# Nanobody mutations against a plasmid stabilization protein

The target is a plasmid stabilization protein from unclassified Candidatus Omnitrophota, or possibly one domain of it.

Target sequence: MIQFLYKAKFKKLFLELSDQEKELVILADEEIRDYYVTGKASYGLRIKRLYSDKVEGEVFEARVSSSLRILWTKQKNEIIFALLGTHNDLQRFLKNL

Starting nanobody, numbered sequentially along the chain: QVQLVESGGGLAQAGGSLRLSCAASGRTSDTKIMAWFRQPPGKEREFVAAGLFSIEITYYADSVKGRFTISRDNAKNTVYLQMNSLKPEDTAVYYCAAMRKVMSTRPEDAAYWGQGTQVTVSS

The predicted pose of the binder on its target:
């Protein structure tokens, strides 16, 4: 049974996006959730694993748009959407953990 | 096609609580953003609360912040409005809506409406 959770920082960043970006994040989030249910991911998501020795479990990013990425962590059956930002924002976040 | 059916309205005393329910049926892709509006006697329909539940975002009219809570039971495809610390000015017909536009508080951006449920708060 997979649980999907959302960090406060993710929600704050979402609310700061333009309306167009919000719609793209909603779509990407749905596709990521569907991926964990069906095992099929859309090619445009470009899901990538990121490595950090400071995070329990696995860390992933996916493409929301050309400049916007979504980051989540996975531990067992728990998926936590943690951040929105550029690839560099995500790398900076992981470095400063 | 989406059908919305409200329930849980009734009479409450000031300071009391009520919980409204909105059961949604039909195309679930059209119920991503769910909202409550209300129409007080002699006034236009006004925004109360809304949720984009897939990513756990909720937002409220200033007049109900801290007193009302919108929530959703995904298994039942049912949205709730918990109304605490009720005031006589909360008296209205409460409507459930499915919104077509992200973060909108305008009735014009609703794609579907329920029939409404009366809430009356006496002093």
């Amino acid at each position: 049974m997979i649980q999907f959770l959302y960090k406060a920082k993710f929600k704050k960043l979402f609310l700061e996006l333009s309306d167009q970006e919000k719609e793209l994040v909603i779509l990407a989030d749905e596709e990521i959730r569907d991926y964990y249910v069906t095992g099929k991911a859309s090619y445009g998501l470009r899901i990538k694993r990121l490595y950090s020795d400071k995070v329990e479990g696995e860390v992933f990013e996916a493409r929301v748009s050309s400049s916007l990425r979504i980051l989540w962590t996975k531990q067992k059956n728990e998926i936590i959407f943690a951040l929105l930002g550029t690839h560099n924002d995500l790398q900076r976040f992981l470095k400063n953990l | 096609q989406v059908q919305l059916v409200e329930s849980g309205g009734g009479l409450a005393q000031a300071g009391g609580s009520l919980r409204l329910s909105c059961a949604a049926s039909g195309r679930t892709s059209d119920t991503k953003i769910m909202a409550w509006f209300r129409q007080p006697p002699g006034k236009e329909r006004e925004f109360v609360a809304a949720g984009l539940f897939s990513i756990e975002i909720t937002y409220y009219a200033d007049s109900v912040k801290g007193r009302f809570t919108i929530s959703r039971d995904n298994a039942k495809n049912t949205v709730y409005l918990q109304m605490n610390s009720l005031k006589p000015e909360d008296t209205a017909v409460y409507y459930c809506a499915a919104m077509r536009k992200v973060m909108s508080t305008r009735p014009e951006d609703a794609a579907y409406w329920g029939q409404g449920t009366q809430v009356t708060v006496s002093s």

Every structure and binding outcome here is a computed prediction, and none has been measured.

## Glu56Ile/Ile57Trp

How does a candidate with these two CDR2 mutations compare with the starting design, the first reference?

It is predicted to bind far worse and cannot be placed reliably on the target. In the reference, the binder's Glu56 rests against the target's Tyr6 and holds its Lys11 through a salt bridge and a backbone hydrogen bond. The binder's Ile57 nestles among the target's Lys11, Phe14 and Leu15. Lost charge pairing or tryptophan's bulk could be responsible.

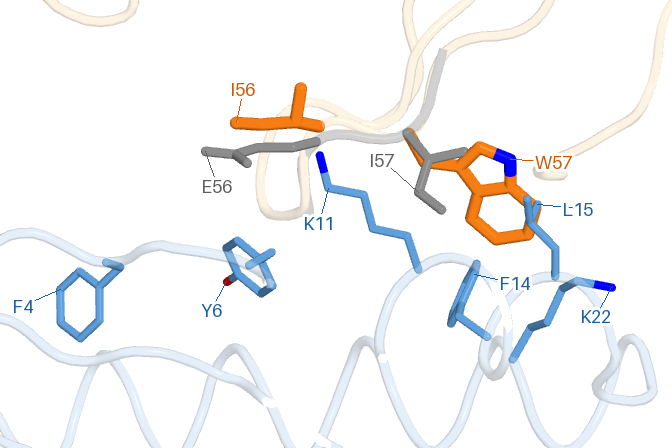
Glu56Ile/Ile57Trp overlaid on the earlier pose near the target's Tyr6, Lys11, Phe14 and Leu15, with old side chains gray, new ones orange and target residues blue. Here and below, any dashes link polar atoms that lie close in one sampled model; the text counts only contacts that most of the models share.

## Ile57Thr

What happens if the binder's Ile57 alone becomes threonine?

Predicted affinity decreases sharply, and no dependable pose emerges. Threonine is branched like isoleucine but smaller and polar, so it probably covers the target's oily Phe14 and Leu15 poorly.

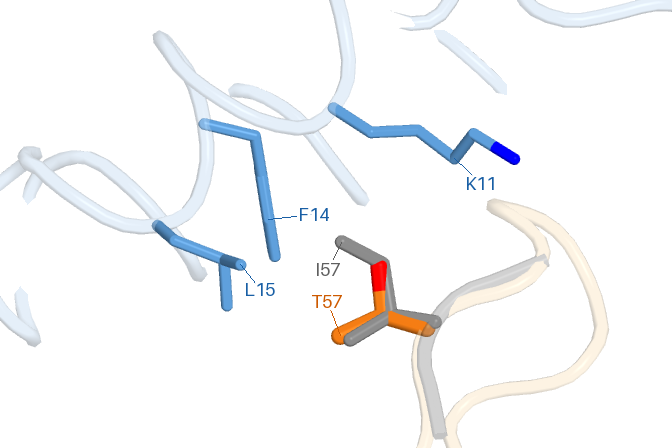
Ile57Thr beside the target's Lys11, Phe14 and Leu15.

## Ile55Asp/Met103Asp

What does an aspartate in each of CDR2 and CDR3 do?

The candidate underperforms badly in silico, with its placement uncertain. In the reference, the binder's Ile55 lies against the target's Tyr6 and Phe14, and its Met103 against the target's Leu15 and Lys22. Burying charge on largely nonpolar surfaces is likely costly, though neither mutation can be singled out.

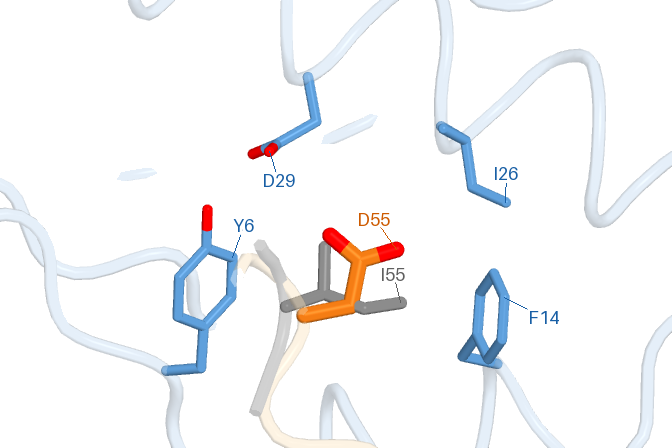
Ile55Asp overlaid on the earlier pose, with the target's Tyr6, Phe14, Ile26 and Asp29.

## Asp30Gly

How does the binder fare with glycine for Asp30 in CDR1?

It is predicted to bind better and becomes the reference. Neither residue touches the target consistently. Nearby, the binder's Lys32 loses its close packing with the target's Glu30 but keeps their salt bridge. These contacts do not explain the gain, which may come from added loop freedom or the removal of a negative charge.

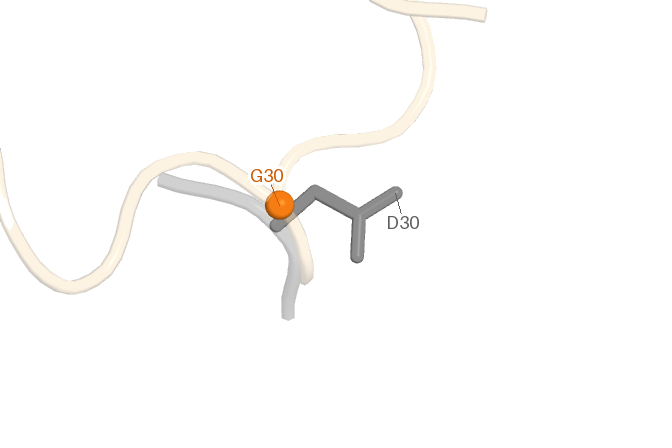
Asp30Gly, with no target residue near enough to draw.

## Glu56Gly/Glu108Arg

With Gly30 in place, what follows from replacing these two binder glutamates?

This candidate scores below the reference. Gly56 only grazes the target's Lys11, giving up the salt bridge, the hydrogen bond and the contact with the target's Tyr6. Position 108 in CDR3 has no lasting contact either way. The binder's Lys32 regains its packing with the target's Glu30, while its Met103 leaves the target's Leu15.

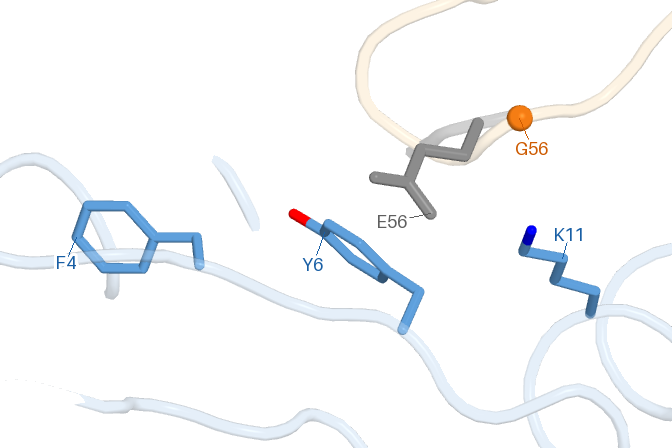
Glu56Gly near the target's Phe4, Tyr6 and Lys11.

## Glu56Gly

What does Glu56Gly do by itself?

It is predicted to be harmful. The binder again loses its hold on the target's Tyr6 and Lys11, which suggests that this mutation is enough to explain the previous result.

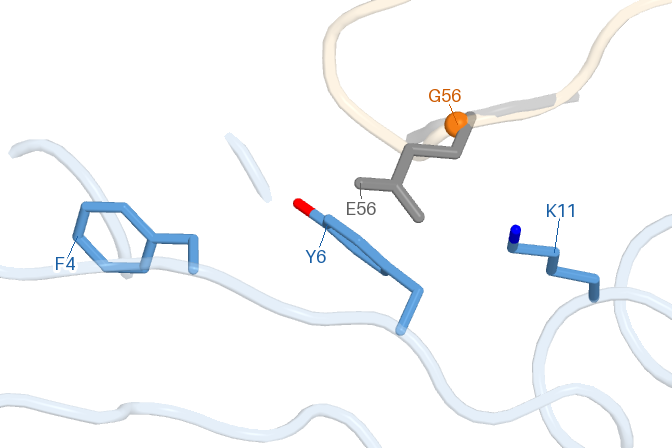
Glu56Gly and the target's Phe4, Tyr6 and Lys11.

## Lys32Arg/Glu56Gly

How does Glu56Gly fare alongside Lys32Arg in CDR1?

The pair underperforms the reference in silico. The binder's Arg32 preserves the salt bridge to the target's Glu30 and also leans on that residue and the target's Ile26. Gly56 still only brushes the target's Lys11, and the added packing apparently cannot make up for that.

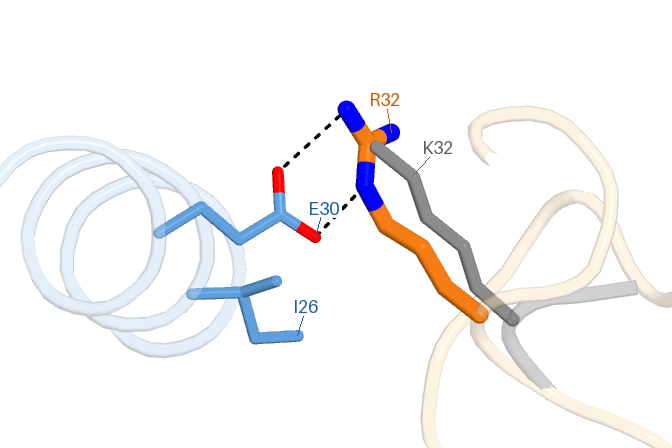
Lys32Arg beside the target's Ile26 and Glu30.

## Ile33Thr/Glu56Gly

How does Glu56Gly fare alongside Ile33Thr in CDR1?

Predicted affinity increases greatly, and this candidate becomes the reference. Position 33 makes no stable target contact before or after, yet the interface shifts. Gly56 lacks the salt bridge but now keeps the backbone hydrogen bond to the target's Lys11. The binder's Val102 trades the target's Lys22 for Phe14 and gains a backbone hydrogen bond to the target's Glu23. The binder's Ser54 loses its backbone hydrogen bond to the target's Tyr6.

Since Glu56Gly alone is predicted to hurt, Thr33 makes the difference, perhaps by changing how the loops settle. It is never tried alone, so the gain may need both mutations.

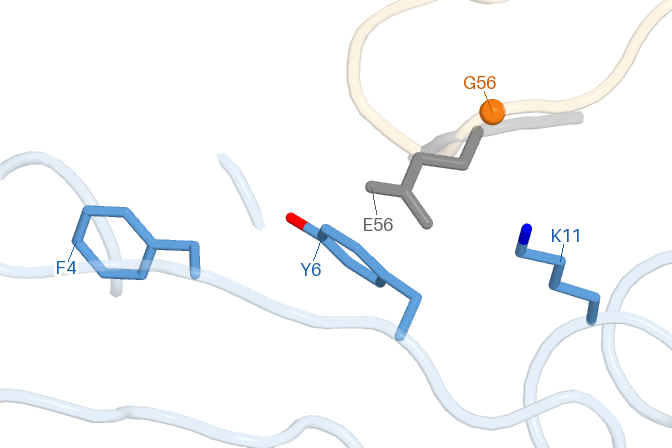
Glu56Gly with the target's Phe4, Tyr6 and Lys11.

## Ile55Thr

On a binder now carrying Gly30, Thr33 and Gly56, what does threonine at position 55 do?

The candidate scores far below the reference and has no trustworthy pose. The binder's Ile55 now spans the target's Tyr6, Phe14 and Ile26. A smaller side chain with a hydroxyl presumably fills this hydrophobic site less well.

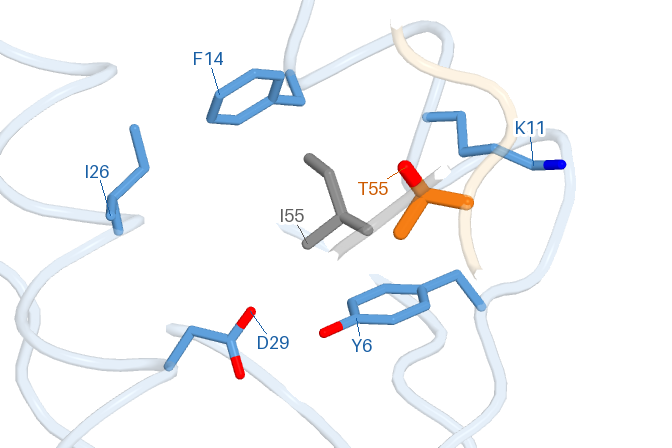
Ile55Thr among the target's Tyr6, Lys11, Phe14, Ile26 and Asp29.

## Val102Leu

What is the effect of one more carbon at CDR3 position 102?

It is predicted to be very harmful. The binder's Leu102 still meets the target's Glu23 and Ile26, but it exchanges the target's Phe14 for Lys22 and loses the backbone hydrogen bond to Glu23. Compact valine seems to let the loop sit in a way that leucine does not.

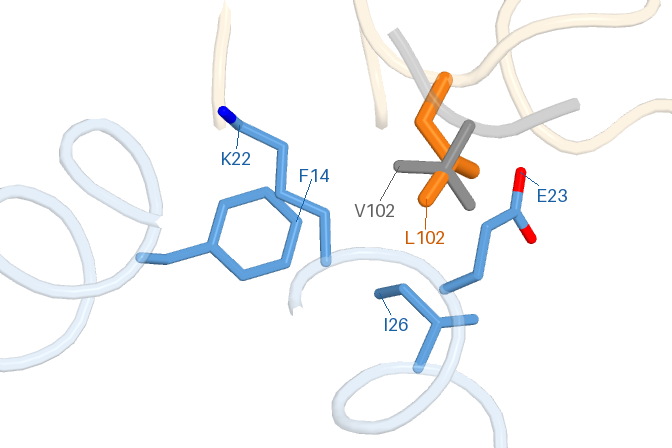
Val102Leu near the target's Phe14, Lys22, Glu23 and Ile26.

## Lys32Arg/Ala111Asp

What comes of pairing Lys32Arg with an aspartate in CDR3?

The pair is predicted to be harmless but no help, so the reference stands. Like lysine, the binder's Arg32 touches the target's Ile26 and forms a salt bridge with its Glu30, suggesting that either positive side chain serves. Position 111 stays off the interface, while the binder's Val102 loses contact with the target's Phe14.

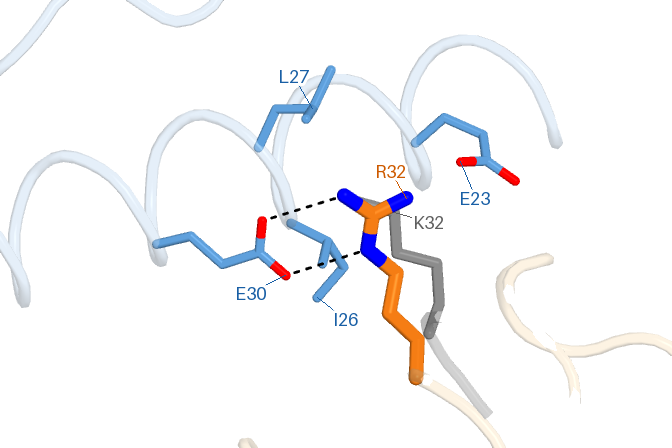
Lys32Arg with the target's Glu23, Ile26, Leu27 and Glu30.

## Ile55Val/Lys101Glu

How does the binder respond to a shorter side chain at 55 and a reversed charge at 101?

It is predicted to bind much worse, and its position on the target becomes uncertain. Valine offers less surface to the target's Tyr6, Phe14 and Ile26. The binder's Lys101 only skims the target's Glu23, but a glutamate there could be repelled. Either mutation may account for the loss.

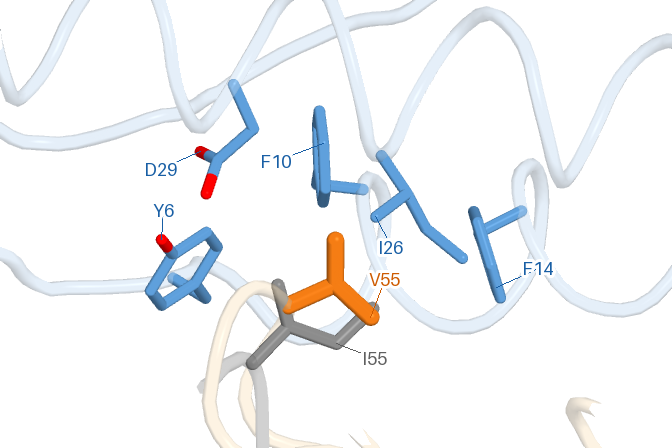
Ile55Val amid the target's Tyr6, Phe10, Phe14, Ile26 and Asp29.

## Glu108Arg

What does reversing the charge at binder position 108 do on its own?

Predicted affinity is essentially unchanged, and the mutation is not kept. Neither side chain engages the target steadily, which probably explains why the charge matters so little.

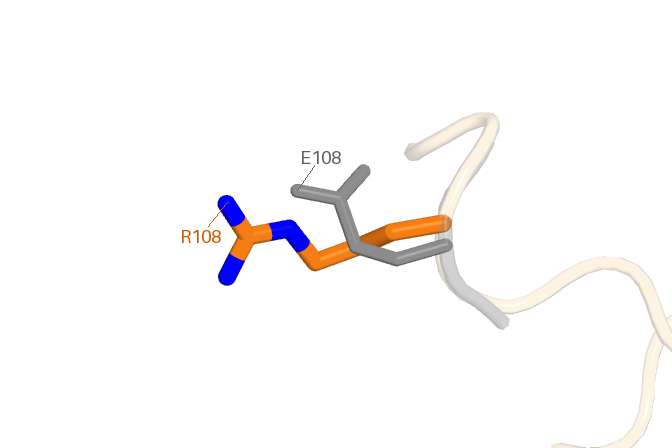
Glu108Arg, with no target residue within drawing range.

## Ile55Phe

What happens with an aromatic ring at binder position 55?

The candidate underperforms the reference by a wide margin in silico. Phe55 keeps isoleucine's partners, adds the target's Phe10, Val25 and Asp29, and forms a backbone hydrogen bond to the target's Lys11. However, the binder's Gly56 loses its own bond to Lys11, and its Val102 parts from the target's Phe14. The ring may gain its contacts by displacing the surrounding loops.

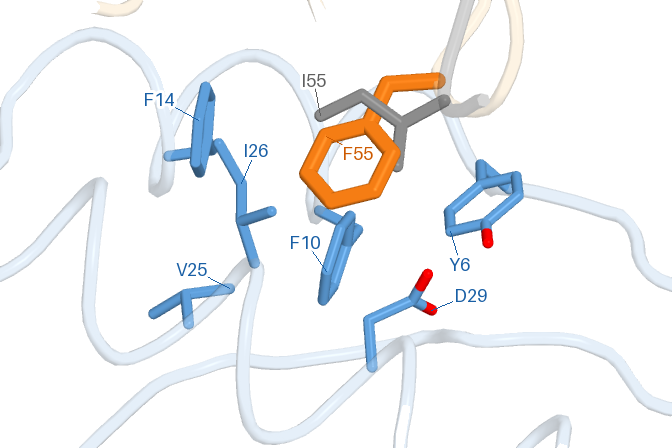
Ile55Phe among the target's Tyr6, Phe10, Phe14, Val25, Ile26 and Asp29.

## Leu52Ile/Ser54Gly

How do a leucine isomer and a glycine in CDR2 affect the prediction?

Together they score far below the reference. Locally little changes: the binder's Ile52 still lies against the target's Phe14 and Ile26, and Gly54, like serine, only grazes the target's Tyr6 and Arg33. Elsewhere, the binder's Gly56 loses its hydrogen bond to the target's Lys11, and its Val102 moves from the target's Phe14 to Asp19 and Lys22. Altered branching or a looser backbone may shift the fit.

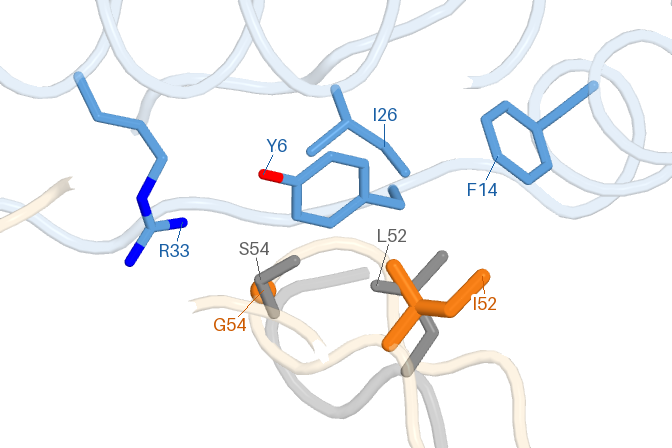
Leu52Ile/Ser54Gly near the target's Tyr6, Phe14, Ile26 and Arg33.

## Ser54Arg/Ile55Pro

What do arginine and proline do side by side in CDR2?

Predicted affinity decreases. The binder's Arg54 presses against the target's Arg33, bringing like charges together. Pro55 retains the target's Tyr6 and Phe14 but swaps Ile26 for Phe10. The binder's Ile57 and Val102 also lose the target's Lys11 and Phe14, respectively. Repulsion and a reshaped loop are both plausible causes.

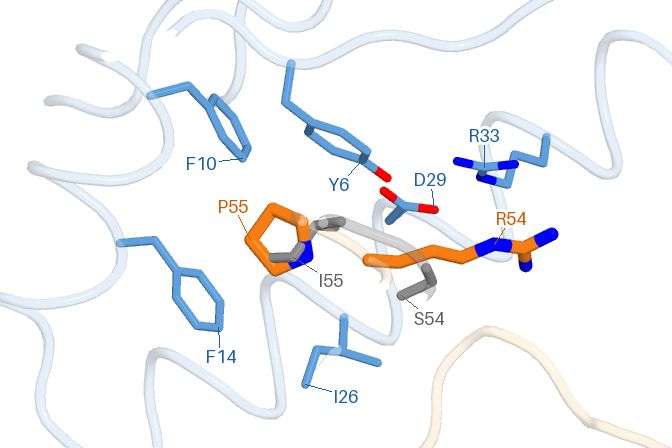
Ser54Arg/Ile55Pro with the target's Tyr6, Phe10, Phe14, Ile26, Asp29 and Arg33.

## Lys101Arg/Met103Gly

How does CDR3 fare with arginine at 101 and glycine at 103?

The candidate is predicted to bind far worse, with no reliable docking arrangement. Arginine preserves the charge near the target's Glu23, whereas glycine removes a side chain that covers the target's Phe14, Leu15 and Lys22. Losing methionine is the likelier cause, although the two mutations are not tested separately.

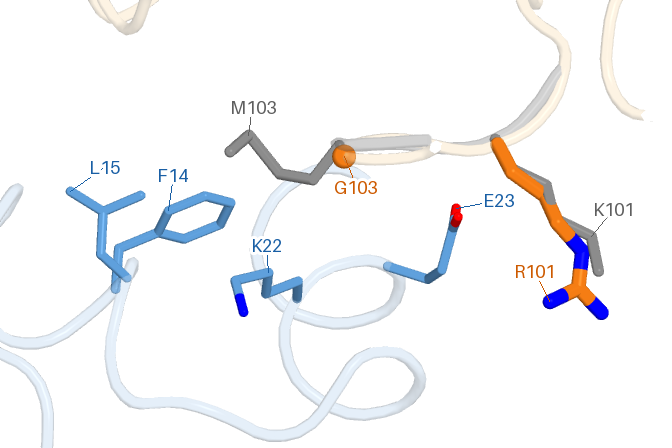
Lys101Arg/Met103Gly overlaid on the earlier pose, with the target's Phe14, Leu15, Lys22 and Glu23.

## The final design and what the target favors

The best design carries Asp30Gly/Ile33Thr/Glu56Gly. It is predicted to bind far better than the starting nanobody, with a confidently modelled interface.

Final sequence: QVQLVESGGGLAQAGGSLRLSCAASGRTSGTKTMAWFRQPPGKEREFVAAGLFSIGITYYADSVKGRFTISRDNAKNTVYLQMNSLKPEDTAVYYCAAMRKVMSTRPEDAAYWGQGTQVTVSS

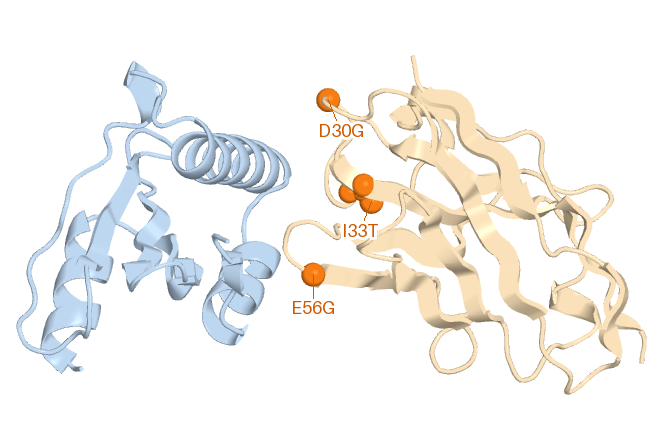
The final complex, with the target pale blue, the binder pale orange and side chains that differ from the start as orange spheres.

The predictions favor closely fitted nonpolar side chains around the target's helical Phe14, Leu15 and Ile26 and its strand residue Tyr6. The binder supplies these with Leu52, Ile55, Ile57, Val102 and Met103, all of which touch the target's Phe14. Isoleucine is preferred at 55 and 57, compact valine at 102 and a long hydrophobic side chain probably at 103.

Around this core, they favor lysine or arginine at binder position 32 facing the target's Glu30, and backbone hydrogen bonds from binder positions 56 and 102 to the target's Lys11 and Glu23. Glycine at binder position 30 and threonine at 33 seem to help indirectly, and glycine at 56 is favored only alongside that threonine.

They disfavor polar, charged or shortened side chains in the core, as well as extra bulk at 55 or 102, even when it adds contacts. Positive charge beside the target's Arg33 and negative charge beside its Glu23 also look unwise, though both are seen only in paired mutations.